# Mutations in a nanobody designed against a C-type lysozyme inhibitor domain

The target was a C-type lysozyme inhibitor domain-containing protein from Hyphomicrobiales.

Target sequence: MSLLSLPLALAGVAASAEPSLAVEANYRCSGGSALTARFSPPGTEPGHVVLSFGTGHSVTLPQQLSADGGRYAGDGIEFWIKGRDATLRRGGGSETCSTS

Starting nanobody (both chains numbered sequentially): QVQLVETGGGLVQAGGSLRLSCATSGFDFSINSMGWYRQAPGKERELVASIAAKSVARYADSVKGRFTISRDNAKNTISLEMNSLKPDDTAVYYCNIVPWGLYDNDNWGQGTQVTVSS

Backbone model:
């Protein structure tokens, strides 16, 4: 039922809308690297993402102003999300990443 | 479903002022950061101001000192006070949720037209 599907979106959104709940996504990037993104809950100021790389290294990127999608940047790293795709910029390079 | 209704636009002379309002429903307004965006003909939409749930505001450089964003959590509304308007501010203005995590609301309102004549 479409209204019950809406509660599933609310359940997904409730997991996202709950102040204590974090959103986690696993990305595969064009250079072959993998990362896990853990996003701050809604309403967090400043918003942030913690990127955990396959090497075990982690970085926290604060959210930046963006006209399109969610943009997180700091320490020479940028992670810019548009839908299920993202661009990872670091070390002068750029990769396209996606999550399923 | 998210609903966003922008009002307060109009025609104004350069140097003039307008106040936009955004009525919201269908989501938990109190926990979300909100933004005002604008789109001029033939241009991409741009974020001009955002305001966090705790009322910390951020502005694009092009509007700093001239625009003030505010929110009223009791009424689930945000406002944009626009002063010292310039022809370059001419655009349709929209409000929306600032994206967080994988969430990005694609259900835009109709917007409100602001036209600044020289």
């Amino acid at each position: 039922m479409s209204l019950l599907s809406l509660p599933l979106a609310l359940a997904g959104v409730a997991a996202s809308a709950e102040p204590s709940l974090a959103v986690e996504a696993n990305y595969r990037c064009s250079g072959g690297s993998a990362l896990t993104a853990r996003f701050s809950p809604p309403g967090t100021e400043p918003g942030h993402v913690v990127l955990s790389f396959g090497t075990g290294h982690s970085v926290t990127l604060p959210q930046q102003l963006s006209a399109d999608g969610g943009r997180y940047a700091g320490d020479g790293i940028e992670f810019w999300i548009k839908g299920r795709d993202a661009t990872l910029r670091r070390g002068g390079g750029s990769e396209t990443c996606s999550t399923s | 479903q998210v609903q966003l209704v922008e009002t307060g636009g109009g025609l104004v002379q350069a140097g003039g002022s307008l106040r936009l309002s955004c009525a919201t429903s269908g989501f938990d307004f109190s926990i979300n950061s909100m933004g005002w965006y604008r789109q001029a003909p033939g241009k991409e939409r741009e974020l001009v101001a955002s305001i966090a749930a705790k009322s910390v505001a951020r502005y694009a450089d092009s509007v700093k000192g001239r625009f003030t964003i505010s929110r009223d959590n009791a009424k689930n509304t945000i406002s944009l006070e626009m002063n010292s308007l310039k022809p370059d501010d001419t655009a349709v203005y929209y409000c929306n949720i600032v994206p967080w995590g994988l969430y990005d609301n694609d259900n835009w309102g109709q917007g409100t037209q602001v036209t600044v004549s020289s």

All structures and effects on binding reported here were computed, not measured in an experiment.

## Step 1: A52G

According to the structural model, A52G increased binding. The CDR2 alanine had rested against target E45, whereas glycine only grazed target G43 and E45. Binder I31 lost its packing on target P42, but hydrogen bonds formed from binder S33 and A53 to the target G43 backbone, and from binder S50 to target E45. Removing the methyl group probably let this target loop settle against the nanobody. The variant became the incumbent.

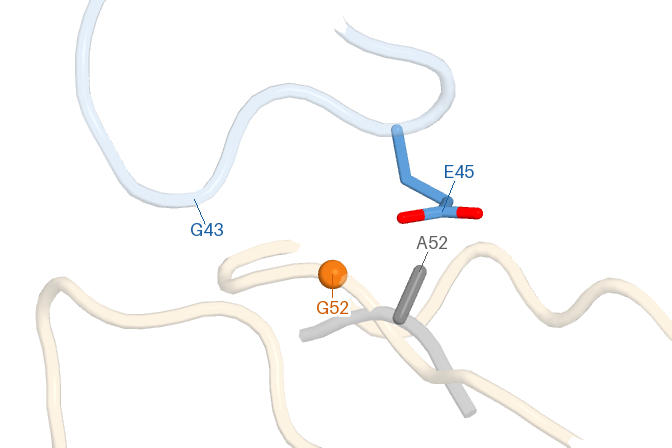
A52G beside target G43 and E45, with the old side chain in gray, the new one in orange and target residues in blue. Here and below, any dashes link polar atoms that lie close in one sampled model; some don't hold up in repeat predictions, and the text doesn't count them.

## Step 2: G52A, G101A and D104P

The variant carrying G52A, G101A and D104P was predicted to be a severely compromised binder. No reliable complex emerged. Reversing A52G probably contributed, but the effects of the two CDR3 mutations could not be separated from it.

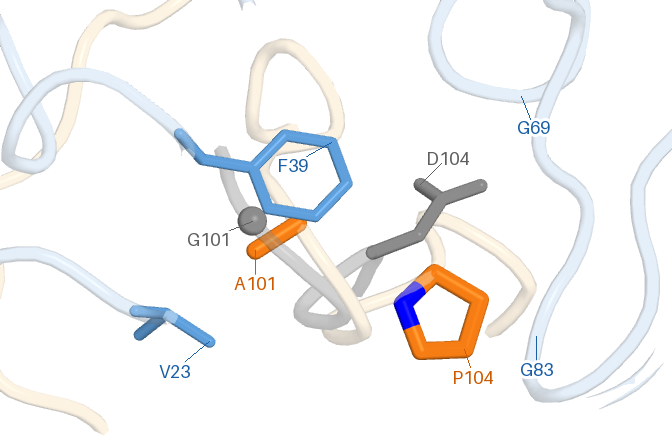
G101A and D104P with target V23, F39, G69 and G83.

## Step 3: R58H

With R58H, binding was expected to weaken. In the incumbent, this CDR2 arginine formed a salt bridge with target E45, hydrogen-bonded to the target Q63 backbone and lay against target E45, P46 and L65. Histidine, shorter and mostly uncharged, kept only the L65 contact. The three hydrogen bonds from step 1 also disappeared, and new ones from the binder's A53 and K54 backbones to target E45 evidently did not compensate.

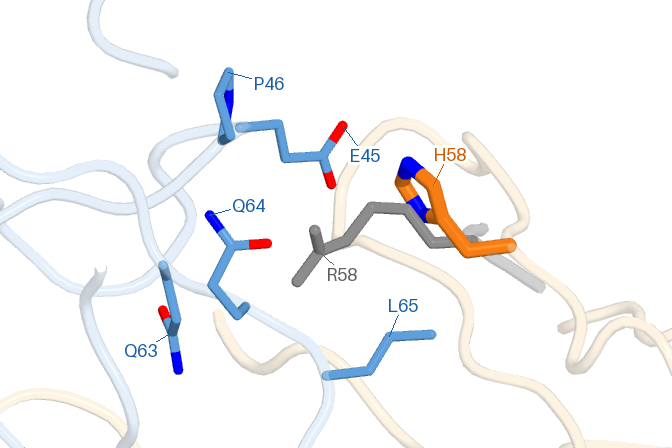
R58H with target E45, P46, Q63, Q64 and L65.

## Step 4: S33N, W100M and D104N

The model indicated that S33N, W100M and D104N together greatly decreased binding. No dependable pose was found. In the incumbent, S33 bonded to target G43, W100 covered target V23 and P42, and D104 sat near the like-charged target D68. Any benefit of neutralizing D104 was outweighed, but no single mutation could be blamed.

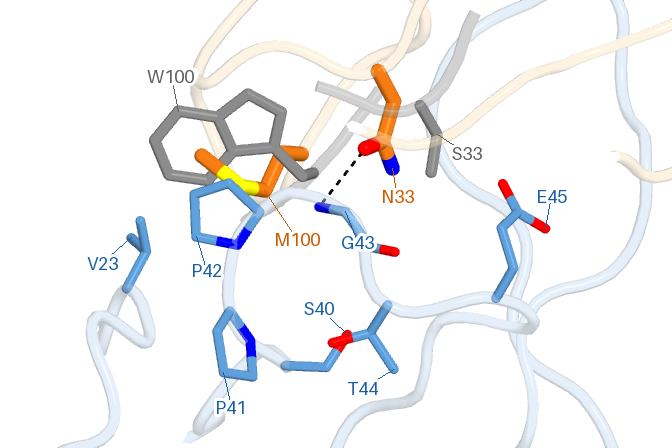
W100M and S33N with target V23 and the S40 to E45 loop.

## Step 5: I31L

Variant I31L behaved in the model as a binder roughly equivalent to the incumbent, which was retained. Both residues at this CDR1 position made the same backbone-to-backbone hydrogen bond with target G43, an interaction that need not depend on side-chain branching.

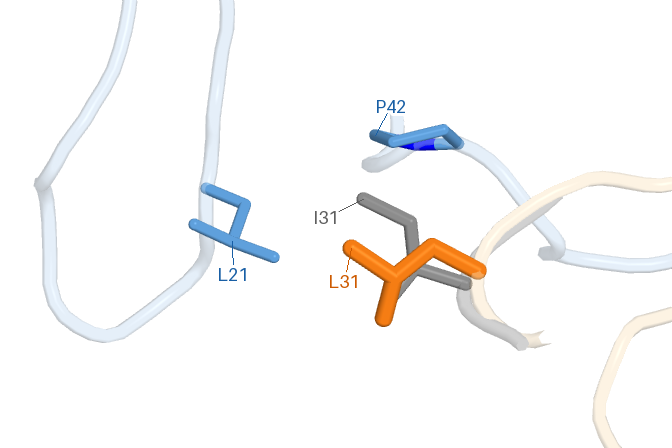
I31L near target L21 and P42.

## Step 6: R58N

R58N was predicted to loosen the association. Asparagine merely brushed target L65, giving up the salt bridge to target E45 and the bond to target Q63. As with histidine, the hydrogen bonds from step 1 were lost, suggesting that arginine's reach and charge helped hold the target loop in place.

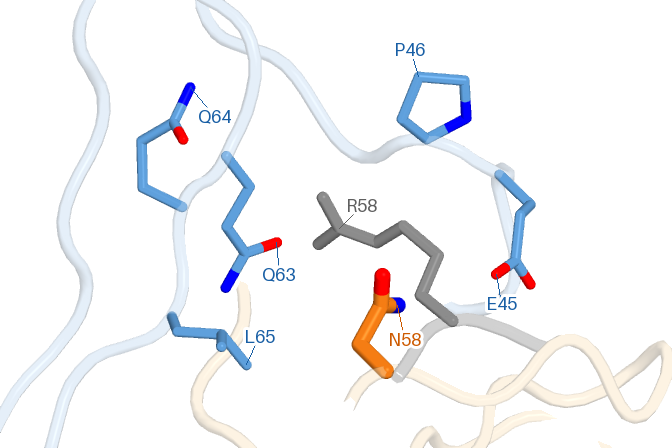
R58N with target E45, P46, Q63, Q64 and L65.

## Step 7: P99K

According to the model, P99K sharply decreased binding. Lysine preserved this CDR3 position's backbone hydrogen bond to target Q63 and its packing on target G69, and also reached target G70 and I81. Binder S33 lost its bond to target G43. These contacts hardly explained so large a decline. Losing proline's rigidity, or placing a charge beside nonpolar I81, may have been responsible.

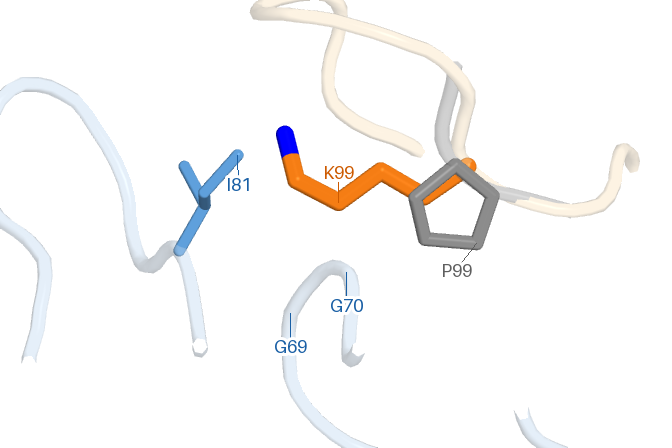
P99K with target G69, G70 and I81.

## Step 8: D28P, K54G and S55G

The variant with D28P, K54G and S55G was modelled as a poorer binder. None of these CDR1 and CDR2 positions consistently touched the target before or after, and binder R45 actually gained contact with target A67. The contacts left the result unexplained, although proline and glycine could have altered loop shape or flexibility.

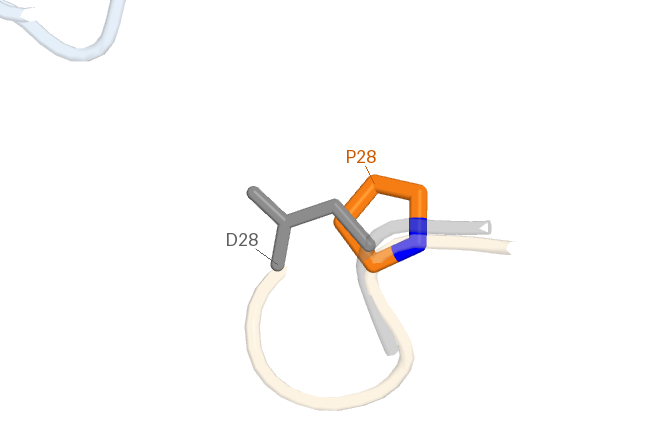
D28P, with no target residue close enough to be drawn.

## Step 9: N32A, R58H and Y59I

When N32A, R58H and Y59I were applied, predicted binding weakened. Binder positions 32 and 59 lost their slight contacts with the target, and histidine only skimmed target L65. Hydrogen bonds from binder I31 and S33 to target G43, and from binder S50 to target E45, vanished. R58H had been detrimental alone, so it plausibly accounted for much of the decline.

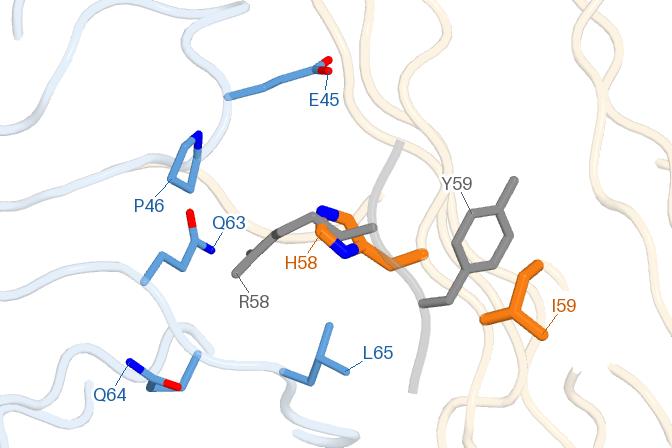
R58H and Y59I with target E45, P46, Q63, Q64 and L65.

## Step 10: S50N, W100Y and D104Y

In the model, S50N, W100Y and D104Y left binding about unchanged, so the incumbent stayed. N50 traded serine's bond to target E45 for packing on target L65, while Y100 kept contact with target P42 but not V23. Y104 replaced a likely repulsion from target D68 with a hydrogen bond and leaned on target G69 and K82. These CDR3 gains may have offset the losses, which included the bonds from binder S33 and A53 to target G43.

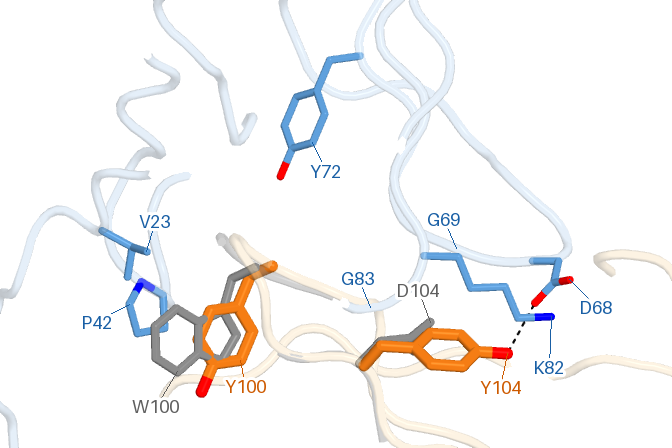
W100Y and D104Y with target V23, P42, D68, G69, Y72, K82 and G83.

## Step 11: R58I, Y59K and G101D

The R58I, Y59K and G101D variant was computed to be a much weaker binder. It yielded no trustworthy pose. Isoleucine could not form arginine's salt bridge, and aspartate brought charge toward the largely hydrophobic target V23, F39, Y72 and I81. Both were plausible liabilities, though neither was tested alone.

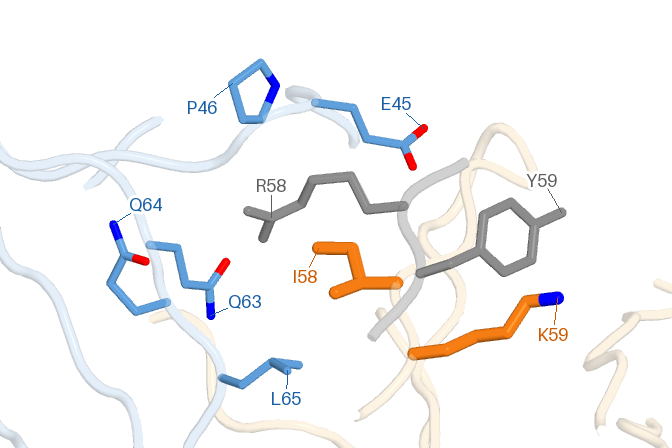
R58I and Y59K with target E45, P46, Q63, Q64 and L65.

## Step 12: V98L

With V98L, the interaction was expected to weaken. The longer CDR3 side chain exchanged a marginal contact with target Q63 for an equally marginal one with target E45. This small change offered no clear explanation.

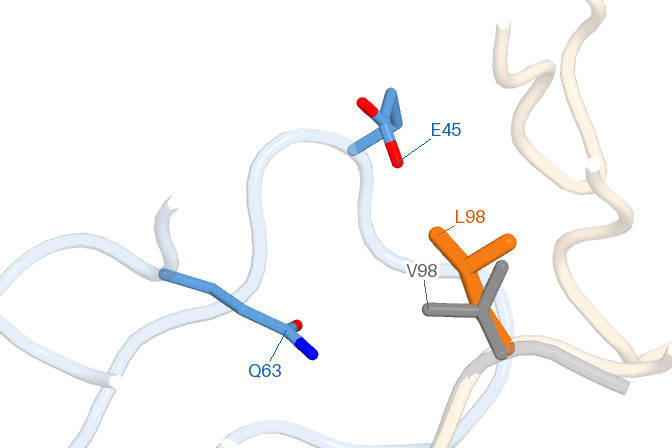
V98L with target E45 and Q63.

## Step 13: S50R, R58N and P99Q

According to the model, S50R, R58N and P99Q greatly reduced binding. The complex could not be placed with confidence. The mutations replaced two binder partners of target E45, along with the proline lying on target G69. R58N was already unfavorable alone, and the contributions of the others remained unresolved.

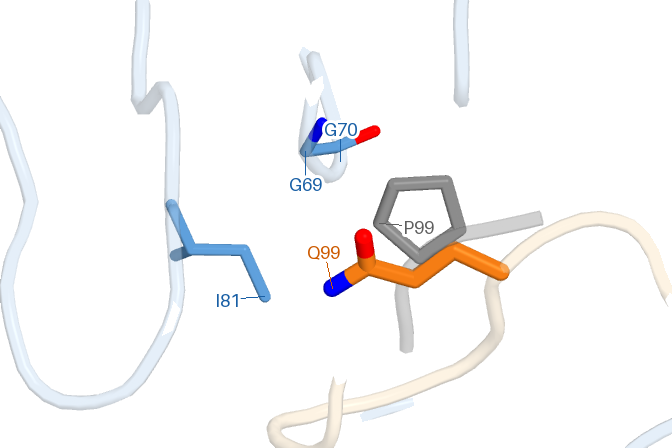
P99Q with target G69, G70 and I81.

## Step 14: S33N

Variant S33N behaved as a compromised binder in the prediction. The CDR1 serine had bonded to the target G43 backbone, whereas asparagine pressed against G43 and bonded to the target T44 backbone. The pose shifted, and binder S50 and A53 lost their bonds to target E45 and G43, respectively. The larger amide apparently found a partner at its neighbors' expense.

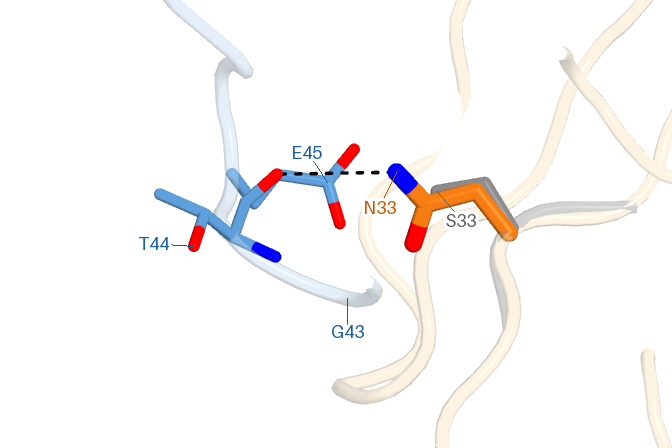
S33N with target G43, T44 and E45, with the old binder superimposed on the new pose.

## Step 15: I31L, S50H and P99H

When I31L, S50H and P99H were combined, predicted binding fell steeply. No credible pose remained. Since I31L alone had been neutral, the likelier causes were the bulky histidines, which replaced the serine bonded to target E45 and the proline against target G69.

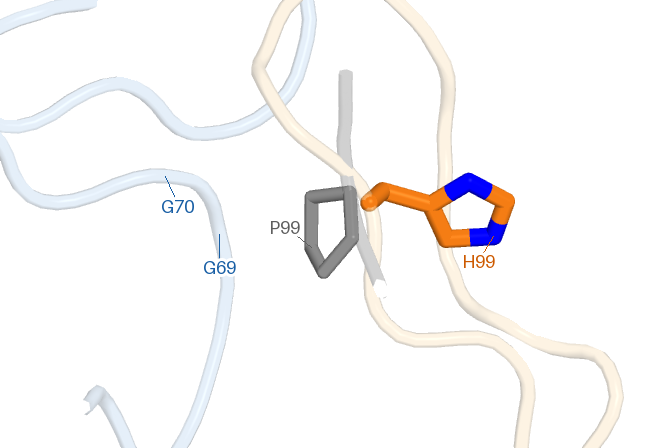
P99H with target G69 and G70.

## Step 16: G101F

The model indicated that G101F decreased binding. Glycine had only grazed the target's hydrophobic patch, while phenylalanine packed against target V23, A25 and F39. Binder W100 gained a bond to the target S40 backbone, but binder L102 left target T99 and binder S33 lost its bond to target G43. The ring suited the patch chemically but may have been too large to fit without displacing neighbors.

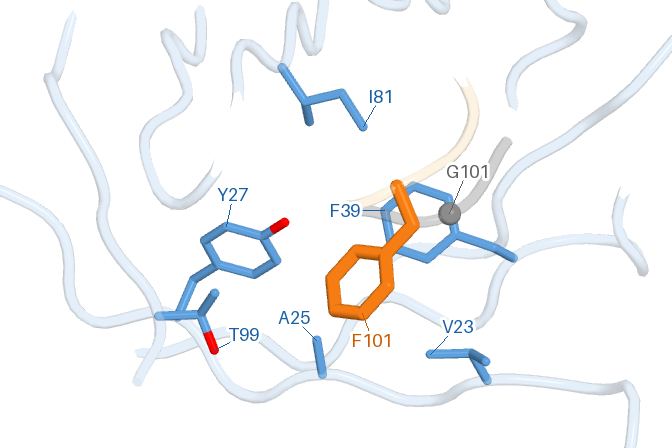
G101F with target V23, A25, Y27, F39, I81 and T99.

## Step 17: A53Q

Variant A53Q was predicted to be a far poorer binder. Like the CDR2 alanine, glutamine packed on target G43 and kept the backbone hydrogen bond to it, but the pose shifted. The local contacts did not account for the decline; the longer side chain may have been hard to accommodate beside the loop.

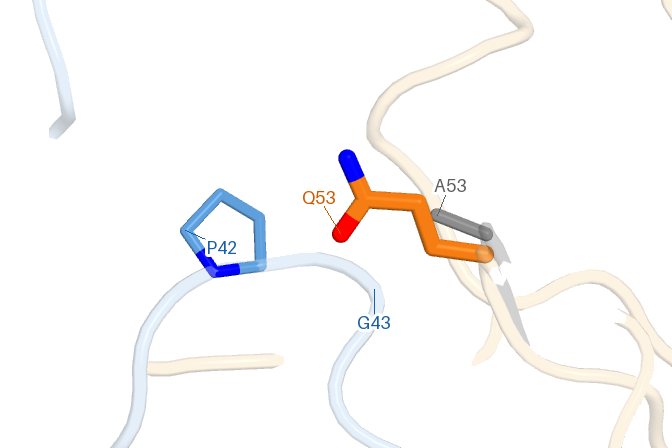
A53Q with target P42 and G43.

## Step 18: R58Y

With R58Y, binding was expected to diminish. Tyrosine rested on target L65 but reproduced neither the salt bridge to target E45 nor the bond to target Q63. The hydrogen bonds from step 1 were again lost, although the binder A53 backbone found target E45. Aromatic bulk thus seemed no substitute for a long, positively charged side chain.

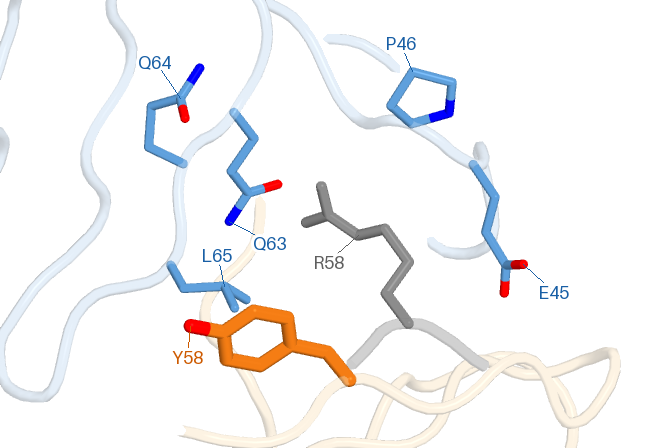
R58Y with target E45, P46, Q63, Q64 and L65.

## Step 19: N32Y, G101A and N105I

According to the structural model, N32Y, G101A and N105I together increased binding. A101 packed on target V23 and F39, which glycine had only grazed. Y32 lightly touched target G43, and position 105 made no persistent contact before or after. Binder S33 gained a bond to target E45, framework R45 and L47 gained contact with target A67 and S66, respectively, and binder D104 no longer lay near target D68. A methyl group fitting the hydrophobic patch was a plausible explanation, but G101A was never isolated and had also appeared in the much weaker step 2 variant. All three mutations were kept.

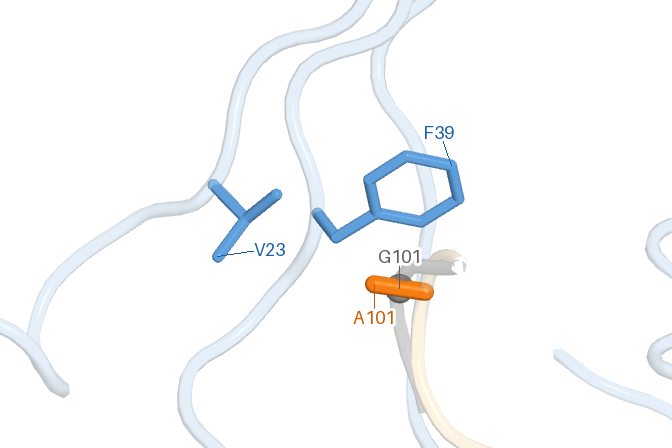
G101A with target V23 and F39.

## Final design

The best design carried N32Y, A52G, G101A and N105I. It was predicted to bind far better than the starting nanobody, with moderate confidence in the modelled interface.

Final sequence: QVQLVETGGGLVQAGGSLRLSCATSGFDFSIYSMGWYRQAPGKERELVASIGAKSVARYADSVKGRFTISRDNAKNTISLEMNSLKPDDTAVYYCNIVPWALYDIDNWGQGTQVTVSS

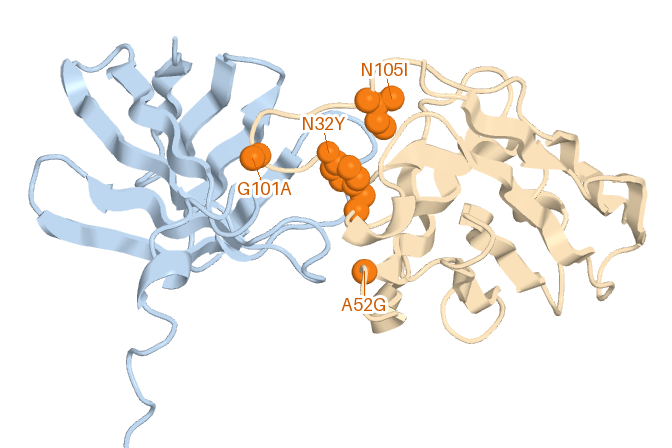
The final complex, with the target in pale blue, the binder in pale orange and side chains that differ from the start as orange spheres.

## What the predictions favored

At the target's G43 to E45 loop, the predictions favored small binder residues and close hydrogen bonding. G52 appeared to make room, S33 and S50 supplied hydroxyls to target E45, and the I31 and A53 backbones bonded to target G43. Binder R58 was preferred over every replacement tested alone, probably because it could pair with target E45 while reaching target Q63 and L65.

In CDR3, the favored arrangement had P99 against target G69, W100 over target V23, P41 and P42, L102 on target T99, and a small nonpolar residue at 101 facing target V23 and F39. Framework Y37, R45 and L47 covered target L65 to A67.

The predictions disfavored replacing binder R58 or P99, and enlarging the side chains at binder positions 33, 52, 53 and 98. Additional packing was not sufficient, as lysine at 99 and phenylalanine at 101 both touched more of the target yet lowered predicted binding.